Side-chain swaps in an antibody Fv modelled against the KH-like domain of Brucella suis biovar 1 GTPase Der

Target domain: RRISTGRLNRWLEGVIAHQPPPAVSGRRLKVKYMTQVKTRPPGFVVSCSRPDAMPQSYVRYLINGLRETFDMPGVPIRLSLRTSD

Starting Fv: VH: QITLKESGPTLVKPTQTLTLTCTFSGFSLSTKGIEVSWIRQPPGKALEWLASIRGSDKKLNNPSLKSRLTVTKDTSKNQVVLTMTNMDPVDTATYYCARNRQVYDRIFVTDIWGQGTLVTVSS VL: DIQMTQSPSSLSTSVGDRVTITCRASQDILELLAWYQQKPGKAPKLLIYAADTLQSGVASRFSGSGSGTDFTFTISSLQPEDVATYFCQQYLTTPYTFGQGTKLEIK

Here is the predicted structure of the unmutated complex.
Amino acid sequence: RRISTGRLNRWLEGVIAHQPPPAVSGRRLKVKYMTQVKTRPPGFVVSCSRPDAMPQSYVRYLINGLRETFDMPGVPIRLSLRTSD
Amino acid sequence: QITLKESGPTLVKPTQTLTLTCTFSGFSLSTKGIEVSWIRQPPGKALEWLASIRGSDKKLNNPSLKSRLTVTKDTSKNQVVLTMTNMDPVDTATYYCARNRQVYDRIFVTDIWGQGTLVTVSS
Amino acid sequence: DIQMTQSPSSLSTSVGDRVTITCRASQDILELLAWYQQKPGKAPKLLIYAADTLQSGVASRFSGSGSGTDFTFTISSLQPEDVATYFCQQYLTTPYTFGQGTKLEIK
Repeated sequence: RRISTGRLNRWLEGVIAHQPPPAVSGRRLKVKYMTQVKTRPPGFVVSCSRPDAMPQSYVRYLINGLRETFDMPGVPIRLSLRTSD
Repeated sequence: QITLKESGPTLVKPTQTLTLTCTFSGFSLSTKGIEVSWIRQPPGKALEWLASIRGSDKKLNNPSLKSRLTVTKDTSKNQVVLTMTNMDPVDTATYYCARNRQVYDRIFVTDIWGQGTLVTVSS
Repeated sequence: DIQMTQSPSSLSTSVGDRVTITCRASQDILELLAWYQQKPGKAPKLLIYAADTLQSGVASRFSGSGSGTDFTFTISSLQPEDVATYFCQQYLTTPYTFGQGTKLEIK
């Protein structure tokens, strides 16, 4: 399933507003943008300020939200982080 | 036909500044989804990405070289210029400019390379 | 930085043989991997992107597979013009990084 970039990022803004990424070592983490790069299985790239510091619990939060919002129950979802542009 | 060609000095002395010009044809940086990159290959070693630039003037630099690199463009002349300060013998390499093509939103792959120019840094 | 490790470093085989080259990323890059061919004295040429997608104009004997961290490049039947060095590259995040290359020769 392909999710439009507009829907994806409107959803992302909502989930960040609901539960923002935690501070790690006293510094804020920012999630800026999400792009879908594959449909089978769904694969996503997230642009963030410090990919190496992002907690796995927040990654699971994003994956669970994707699965729930876009009706992908039981679907293996791949998500990788990169340094934001 | 899309081509890129690197030009500039082939020999520089340690501490000097290297300036290379990439002149390309068959495409424009004003086209959405296009970047130009600089990539080098030291003799016998892996390719190393240096920098990229878009028509919007968005720039990306290899963090290990950020303080030494400047990339600029002249879209009307189809040119991109790399400036690299404080050259050292370890910077001896073949320098390539290359076109990047957007394959996903904000994700680019290098699809066409110039022929490269060998730059030797020696006393 | 994401390290890309290729295997083998060099390979010598016969015309018509199947050639396999592997590339391993130090972390998950999804399918954001490209393969390049560089013939002696020439510029690199893009063969495959997105791990398995053949670039337009590239011969069908070239193929790629893999996902995540482990990737494979295959030449189904080696031709004399395939003598070259082959590189993988990740384009998930900066700095974009390349494998050290695999030099392919004919016996």

The site lay mainly on the target's strands, where Y33, T35, V37 and V45 offered packing surface beside the basic K38, R78 and R82. Helix residue T5 and loop residue D85 extended it. Binder residues are always marked heavy or light, and unmarked residues belong to the target. Numbering is sequential along each chain.

All structures and binding outcomes were computational estimates, and none was measured. Each trial was made on the template, the best design up to that point.

1. Light L30E put an acid in place of a CDR-L1 leucine that rested against R78 and S80. The predicted effect on binding was steeply downward. No reliable pose emerged, so new contacts could not be assigned, but a charged group probably suited this packing position poorly, even beside an arginine.

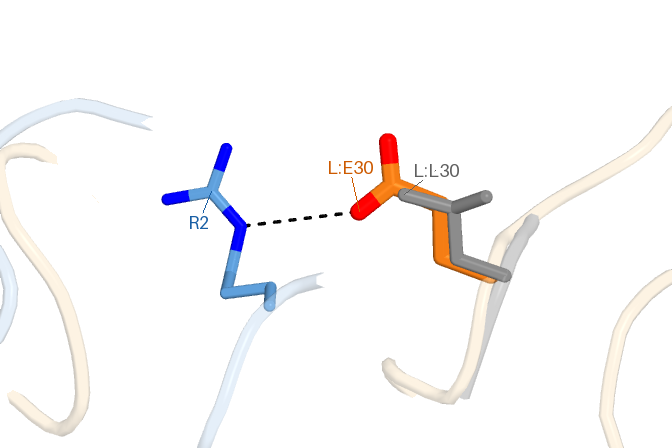
Light L30E near target R2, with the template overlaid on the variant's pose, the old side chain gray, the new orange and the target blue. The close-ups each come from a single predicted structure, whose polar contacts are dashed; some don't hold up in repeat predictions, and the text doesn't count them.

2. Heavy K58V + I107L changed a CDR-H2 lysine that touched D85 and hydrogen-bonded to its backbone, and a CDR-H3 isoleucine seated on T35 and V45. Compared with the template, the pair was predicted to roughly preserve affinity, and it was not adopted. The valine made no lasting contact and the leucine moved to R82, leaving their separate effects unresolved.

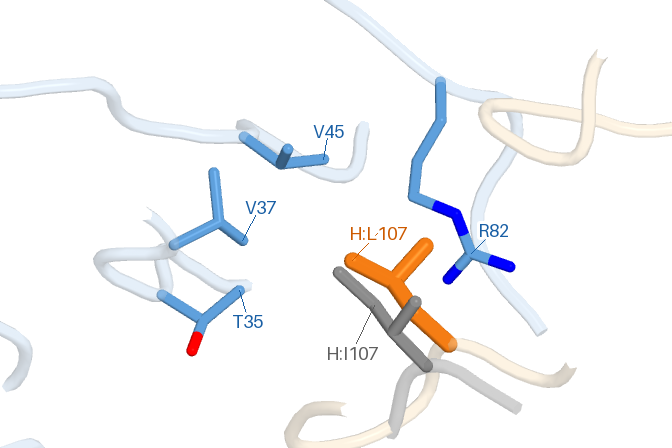
Heavy I107L with target T35, V37, V45 and R82.

3. Heavy I107L alone replaced the same isoleucine on T35 and V45. The computed verdict was detrimental. The leucine again turned to R82, which gained a hydrogen bond from light Y96, while R78 lost its bonds to light D28, E31 and S67. Isoleucine's branching may have seated the loop better. The contacts did not explain why the preceding pair had escaped this penalty.

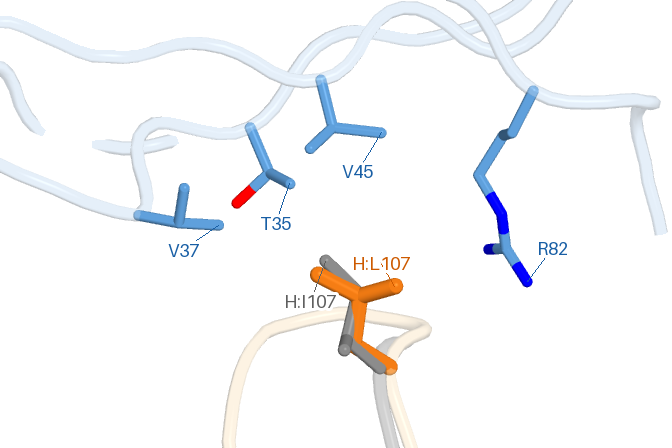
Heavy I107L as a single swap, with target T35, V37, V45 and R82.

4. Heavy I34T + R106P altered a CDR-H1 residue with no persistent target contact and a CDR-H3 arginine that lay against Y33 and bonded to R82 through its own backbone. Against the template, the variant roughly tied on predicted affinity and was set aside. Proline, lacking an amide hydrogen, kept only the Y33 contact. A new bond from light Y96 to R82 may have compensated, although light E31 lost its salt bridge.

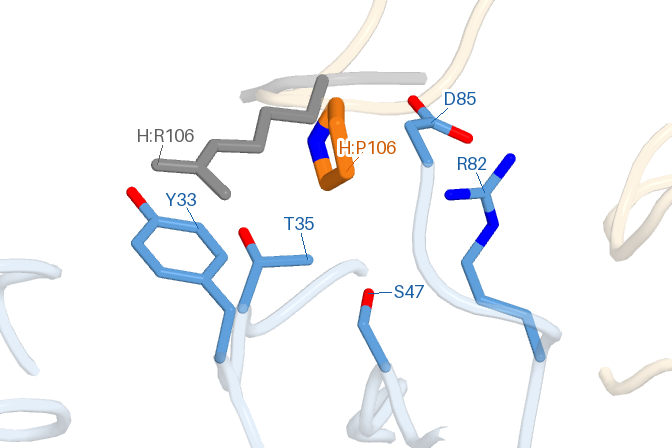
Heavy R106P with target Y33, T35 and R82.

5. Light L30V + T93N shortened the leucine on R78 and S80 and replaced a CDR-L3 threonine that touched R82 and bonded to the T83 backbone. The result was modelled as a looser binder than the template. Asparagine kept the threonine's contacts, whereas valine shifted to V37 and G43, and light E31 and S67 released R78. This cast suspicion on the valine without isolating it.

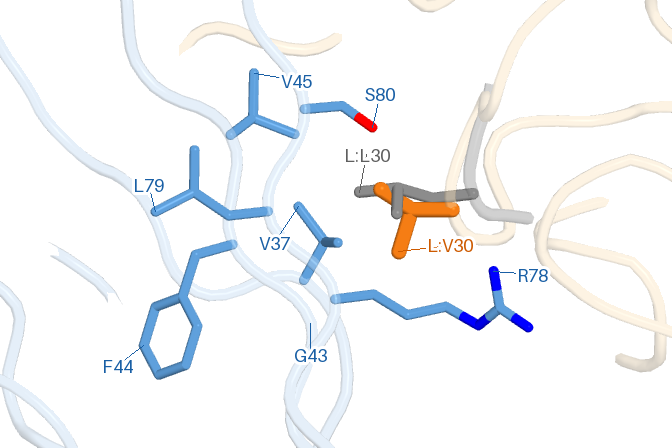
Light L30V with target V37, G43, R78 and S80.

6. Light T93S removed a methyl group from the threonine at R82 and T83. Predicted binding showed little movement, and the template stood. Serine only grazed those residues, and heavy R54 lost its salt bridge to D85, while heavy D105 reached T5. A small polar residue seemed tolerable here even with little contact.

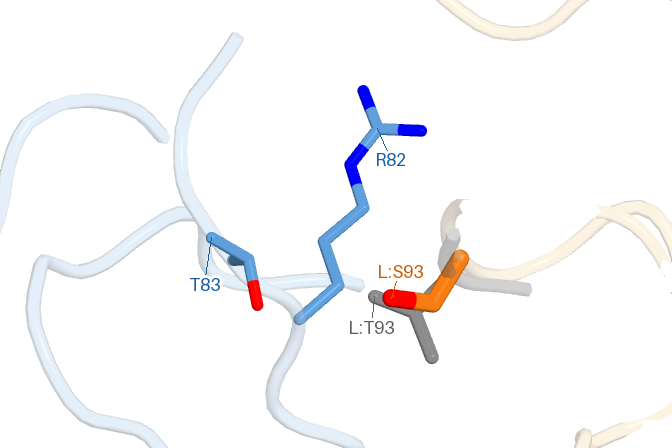
Light T93S with target R82 and T83.

7. Heavy Y104F took the hydroxyl from a CDR-H3 tyrosine that leaned on V37 and bonded to its backbone. The swap was predicted to leave affinity about level and was not kept. The ring stayed on V37 without the bond, and light L92 lost its backbone bond to R82, suggesting that neither was essential in this template.

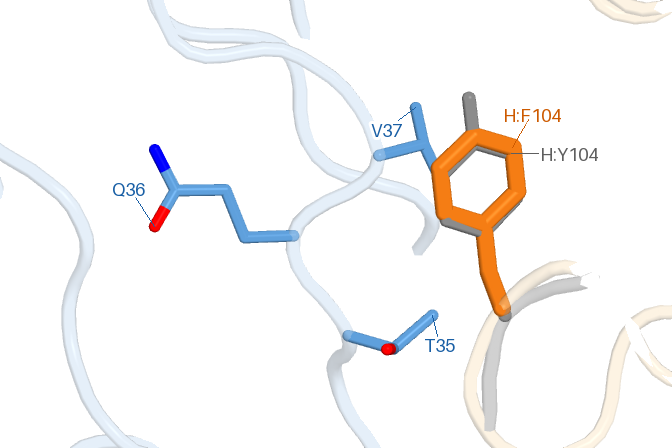
Heavy Y104F with target T35, Q36 and V37.

8. Heavy D105Y + light E31W exchanged two acids for aromatics. The aspartate had touched and hydrogen-bonded to Y33, and the glutamate had lain against K38 and paired with R78. The modelled verdict was strongly detrimental. The complex could not be placed with confidence. Added bulk or lost negative charge was a plausible cause, but neither swap could be singled out.

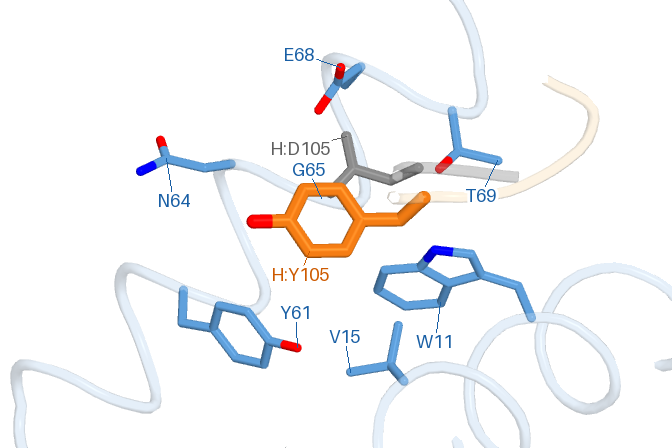
Heavy D105Y near target W11, Y61, N64 and E68, with the template overlaid on the variant's pose.

9. Heavy R106Y replaced the arginine that contacted Y33 and made a backbone bond to R82. The variant won on predicted affinity and became the template. Tyrosine kept both interactions and also covered T35. Heavy D105 moved its hydrogen bond from Y33 to T5, while heavy R54 and K58 lost contacts with D85. The ring probably fitted the strand surface better, and shedding a positive charge near R82 may have helped.

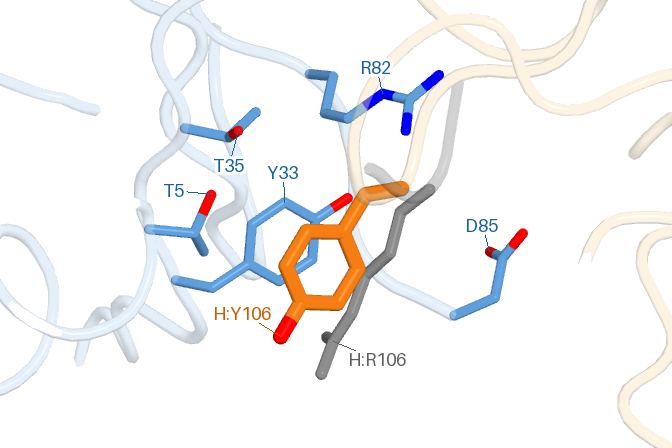
Heavy R106Y with target T5, Y33, T35, R82 and D85.

10. Light E31D shortened the CDR-L1 acid that met K38 and formed a salt bridge with R78. The resulting Fv was computed to be a tighter binder and was carried forward. Aspartate stayed against K38 but gave up the bridge, while heavy K58 gained one with D85. The shorter chain may have let the whole Fv settle more favorably.

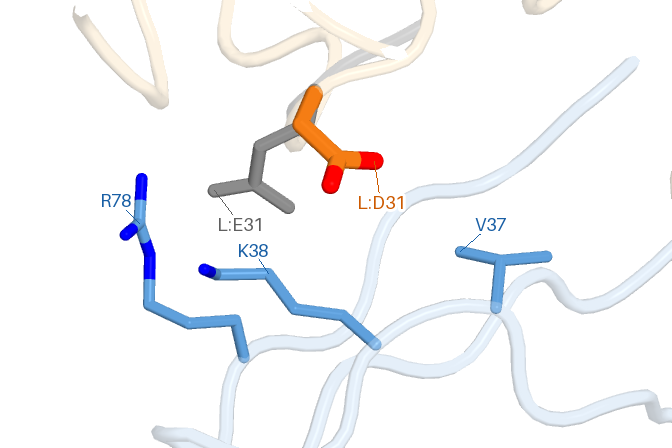
Light E31D with target V37, K38 and R78.

11. Heavy D105Q put a longer, neutral amide in place of the aspartate that now touched and hydrogen-bonded to T5. Predicted binding moved sharply downward. Glutamine still touched T5 but made no bond, heavy Y106 left T35, and heavy K58 lost its salt bridge. The short carboxylate had probably helped to position CDR-H3.

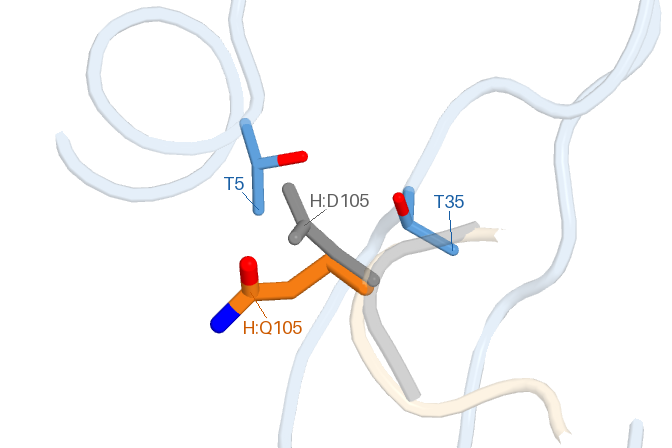
Heavy D105Q with target T5 and T35.

12. Heavy Y106Q removed the ring spanning Y33 and T35. Relative to the template, it was predicted to reduce affinity greatly. Glutamine retained Y33 and the backbone bond to R82 but missed T35, and heavy D105 returned from T5 to Y33. This resembled the earlier arrangement with arginine, suggesting that the ring supported both the T35 and T5 contacts.

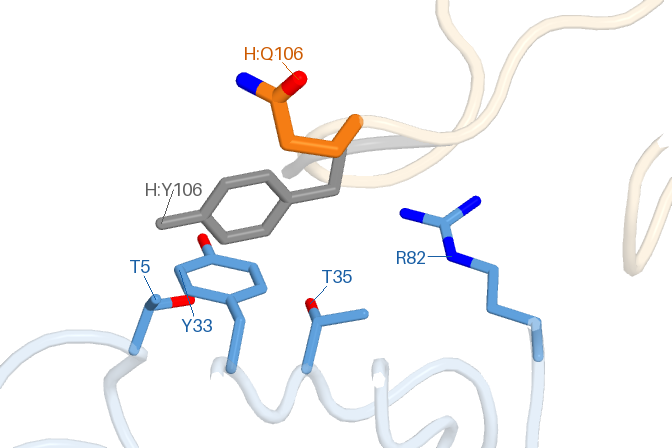
Heavy Y106Q with target T5, Y33, T35 and R82.

13. Light T93V substituted a methyl for the hydroxyl of the threonine that touched R82 and bonded to the T83 backbone. The prediction judged it severely detrimental. Valine stayed on R82 without the bond, and light D28 lost its backbone bond to S80. Since serine had been tolerated with little contact, the likelier problem was a nonpolar group facing polar backbone.

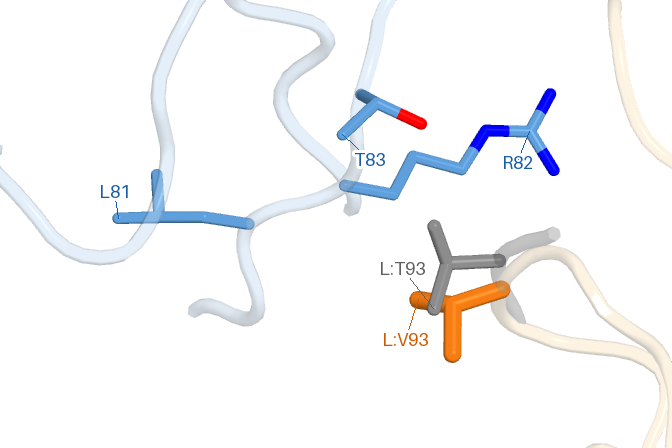
Light T93V with target L81, R82 and T83.

14. Light L92I + T93H changed that threonine and the neighboring leucine, which lay across V45 and S80 with a backbone bond to R82. Against the template, the variant lost heavily on predicted affinity. Histidine kept the threonine's contacts and added more with T83, but isoleucine missed S80 and heavy K58 lost its salt bridge. Either the altered branching or the bulkier ring could have been responsible.

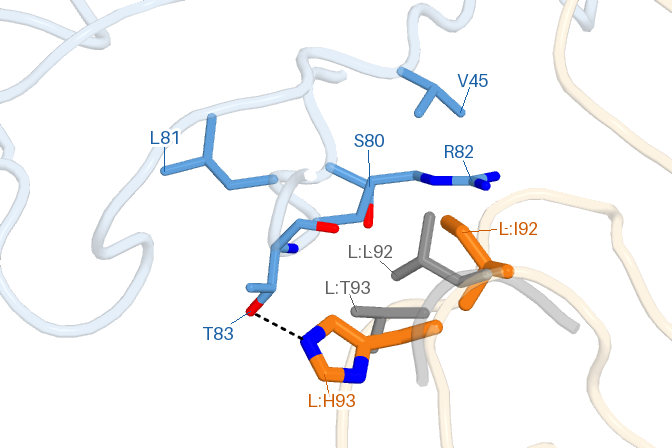
Light L92I + T93H with target V45, S80, R82 and T83.

15. Heavy D105E + Y106G lengthened the acid on T5 and stripped the side chain from Y33 and T35. The variant was expected to be a far looser binder than the template. Only backbone bonds were made at these positions, from glutamate to T35 and from glycine to R82. Lost packing and added flexibility probably contributed, though the swaps were not separated.

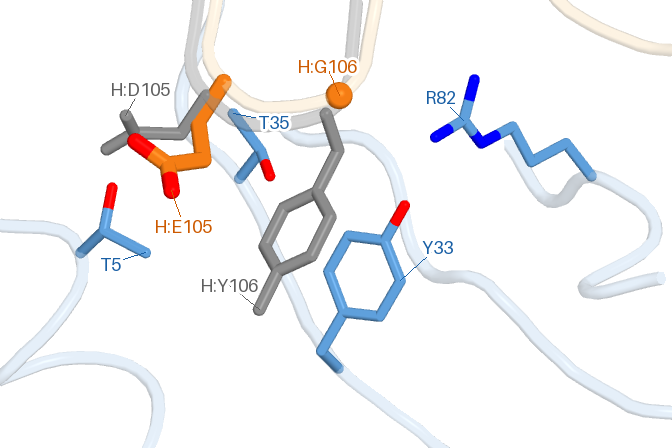
Heavy D105E + Y106G with target T5, Y33, T35 and R82.

16. Heavy Y104Q + light T93N put amides in place of the tyrosine on V37 and the threonine at R82 and T83. Predicted binding moved upward, and both swaps were kept. Glutamine preserved the packing and hydrogen bond at V37, while asparagine kept the threonine's contacts and added a bond to T83. Light L30 reached G43 and F44, and the light Y91 backbone bonded to R82, although heavy I107 left V45. Better polar pairing may have helped, but the credit belonged to the pair.

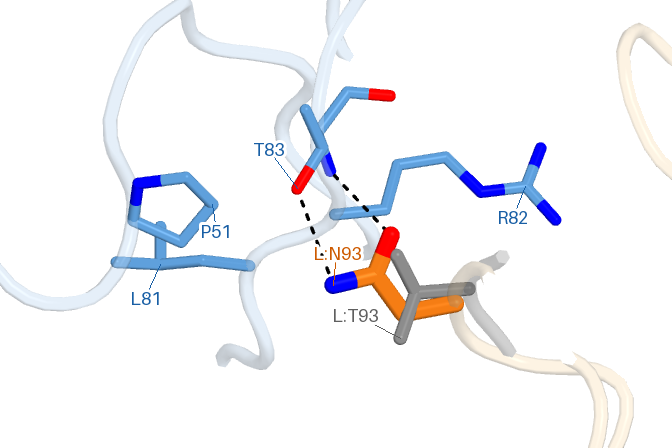
Light T93N with target L81, R82 and T83.

The best design carried heavy Y104Q + R106Y and light E31D + T93N. It had a confidently modelled interface and was predicted to bind far better than the starting Fv.

Final Fv: VH: QITLKESGPTLVKPTQTLTLTCTFSGFSLSTKGIEVSWIRQPPGKALEWLASIRGSDKKLNNPSLKSRLTVTKDTSKNQVVLTMTNMDPVDTATYYCARNRQVQDYIFVTDIWGQGTLVTVSS VL: DIQMTQSPSSLSTSVGDRVTITCRASQDILDLLAWYQQKPGKAPKLLIYAADTLQSGVASRFSGSGSGTDFTFTISSLQPEDVATYFCQQYLNTPYTFGQGTKLEIK

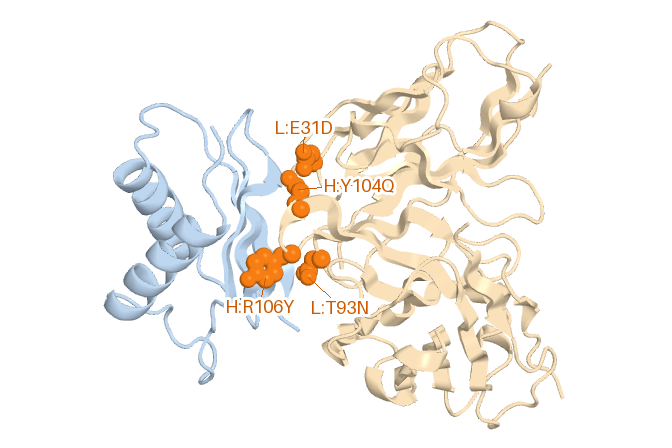
The final complex, with the target pale blue, the binder pale orange and side chains differing from the start as orange spheres.

In heavy CDR-H3, the predictions favored tyrosine at 106 across Y33 and T35, aspartate at 105 bonded to T5, and isoleucine over leucine at 107. Heavy 104 kept its contact with V37 as tyrosine, phenylalanine or glutamine. On the light chain, they favored leucine at 30 against R78 and S80, the shorter acid at 31 beside K38, and a compact polar residue at 93 facing T83. Light D28 paired with R78 but was never varied, and light L92, covering V45 and S80, was changed only in an unfavorable pair.

The swaps to avoid, by these predictions, were glutamate at light 30, valine at light 93, and glutamine at heavy 105 or 106, along with large aromatics placed together at heavy 105 and light 31. Although the site was rich in basic residues, side-chain fit appeared to matter more than preserving any one salt bridge.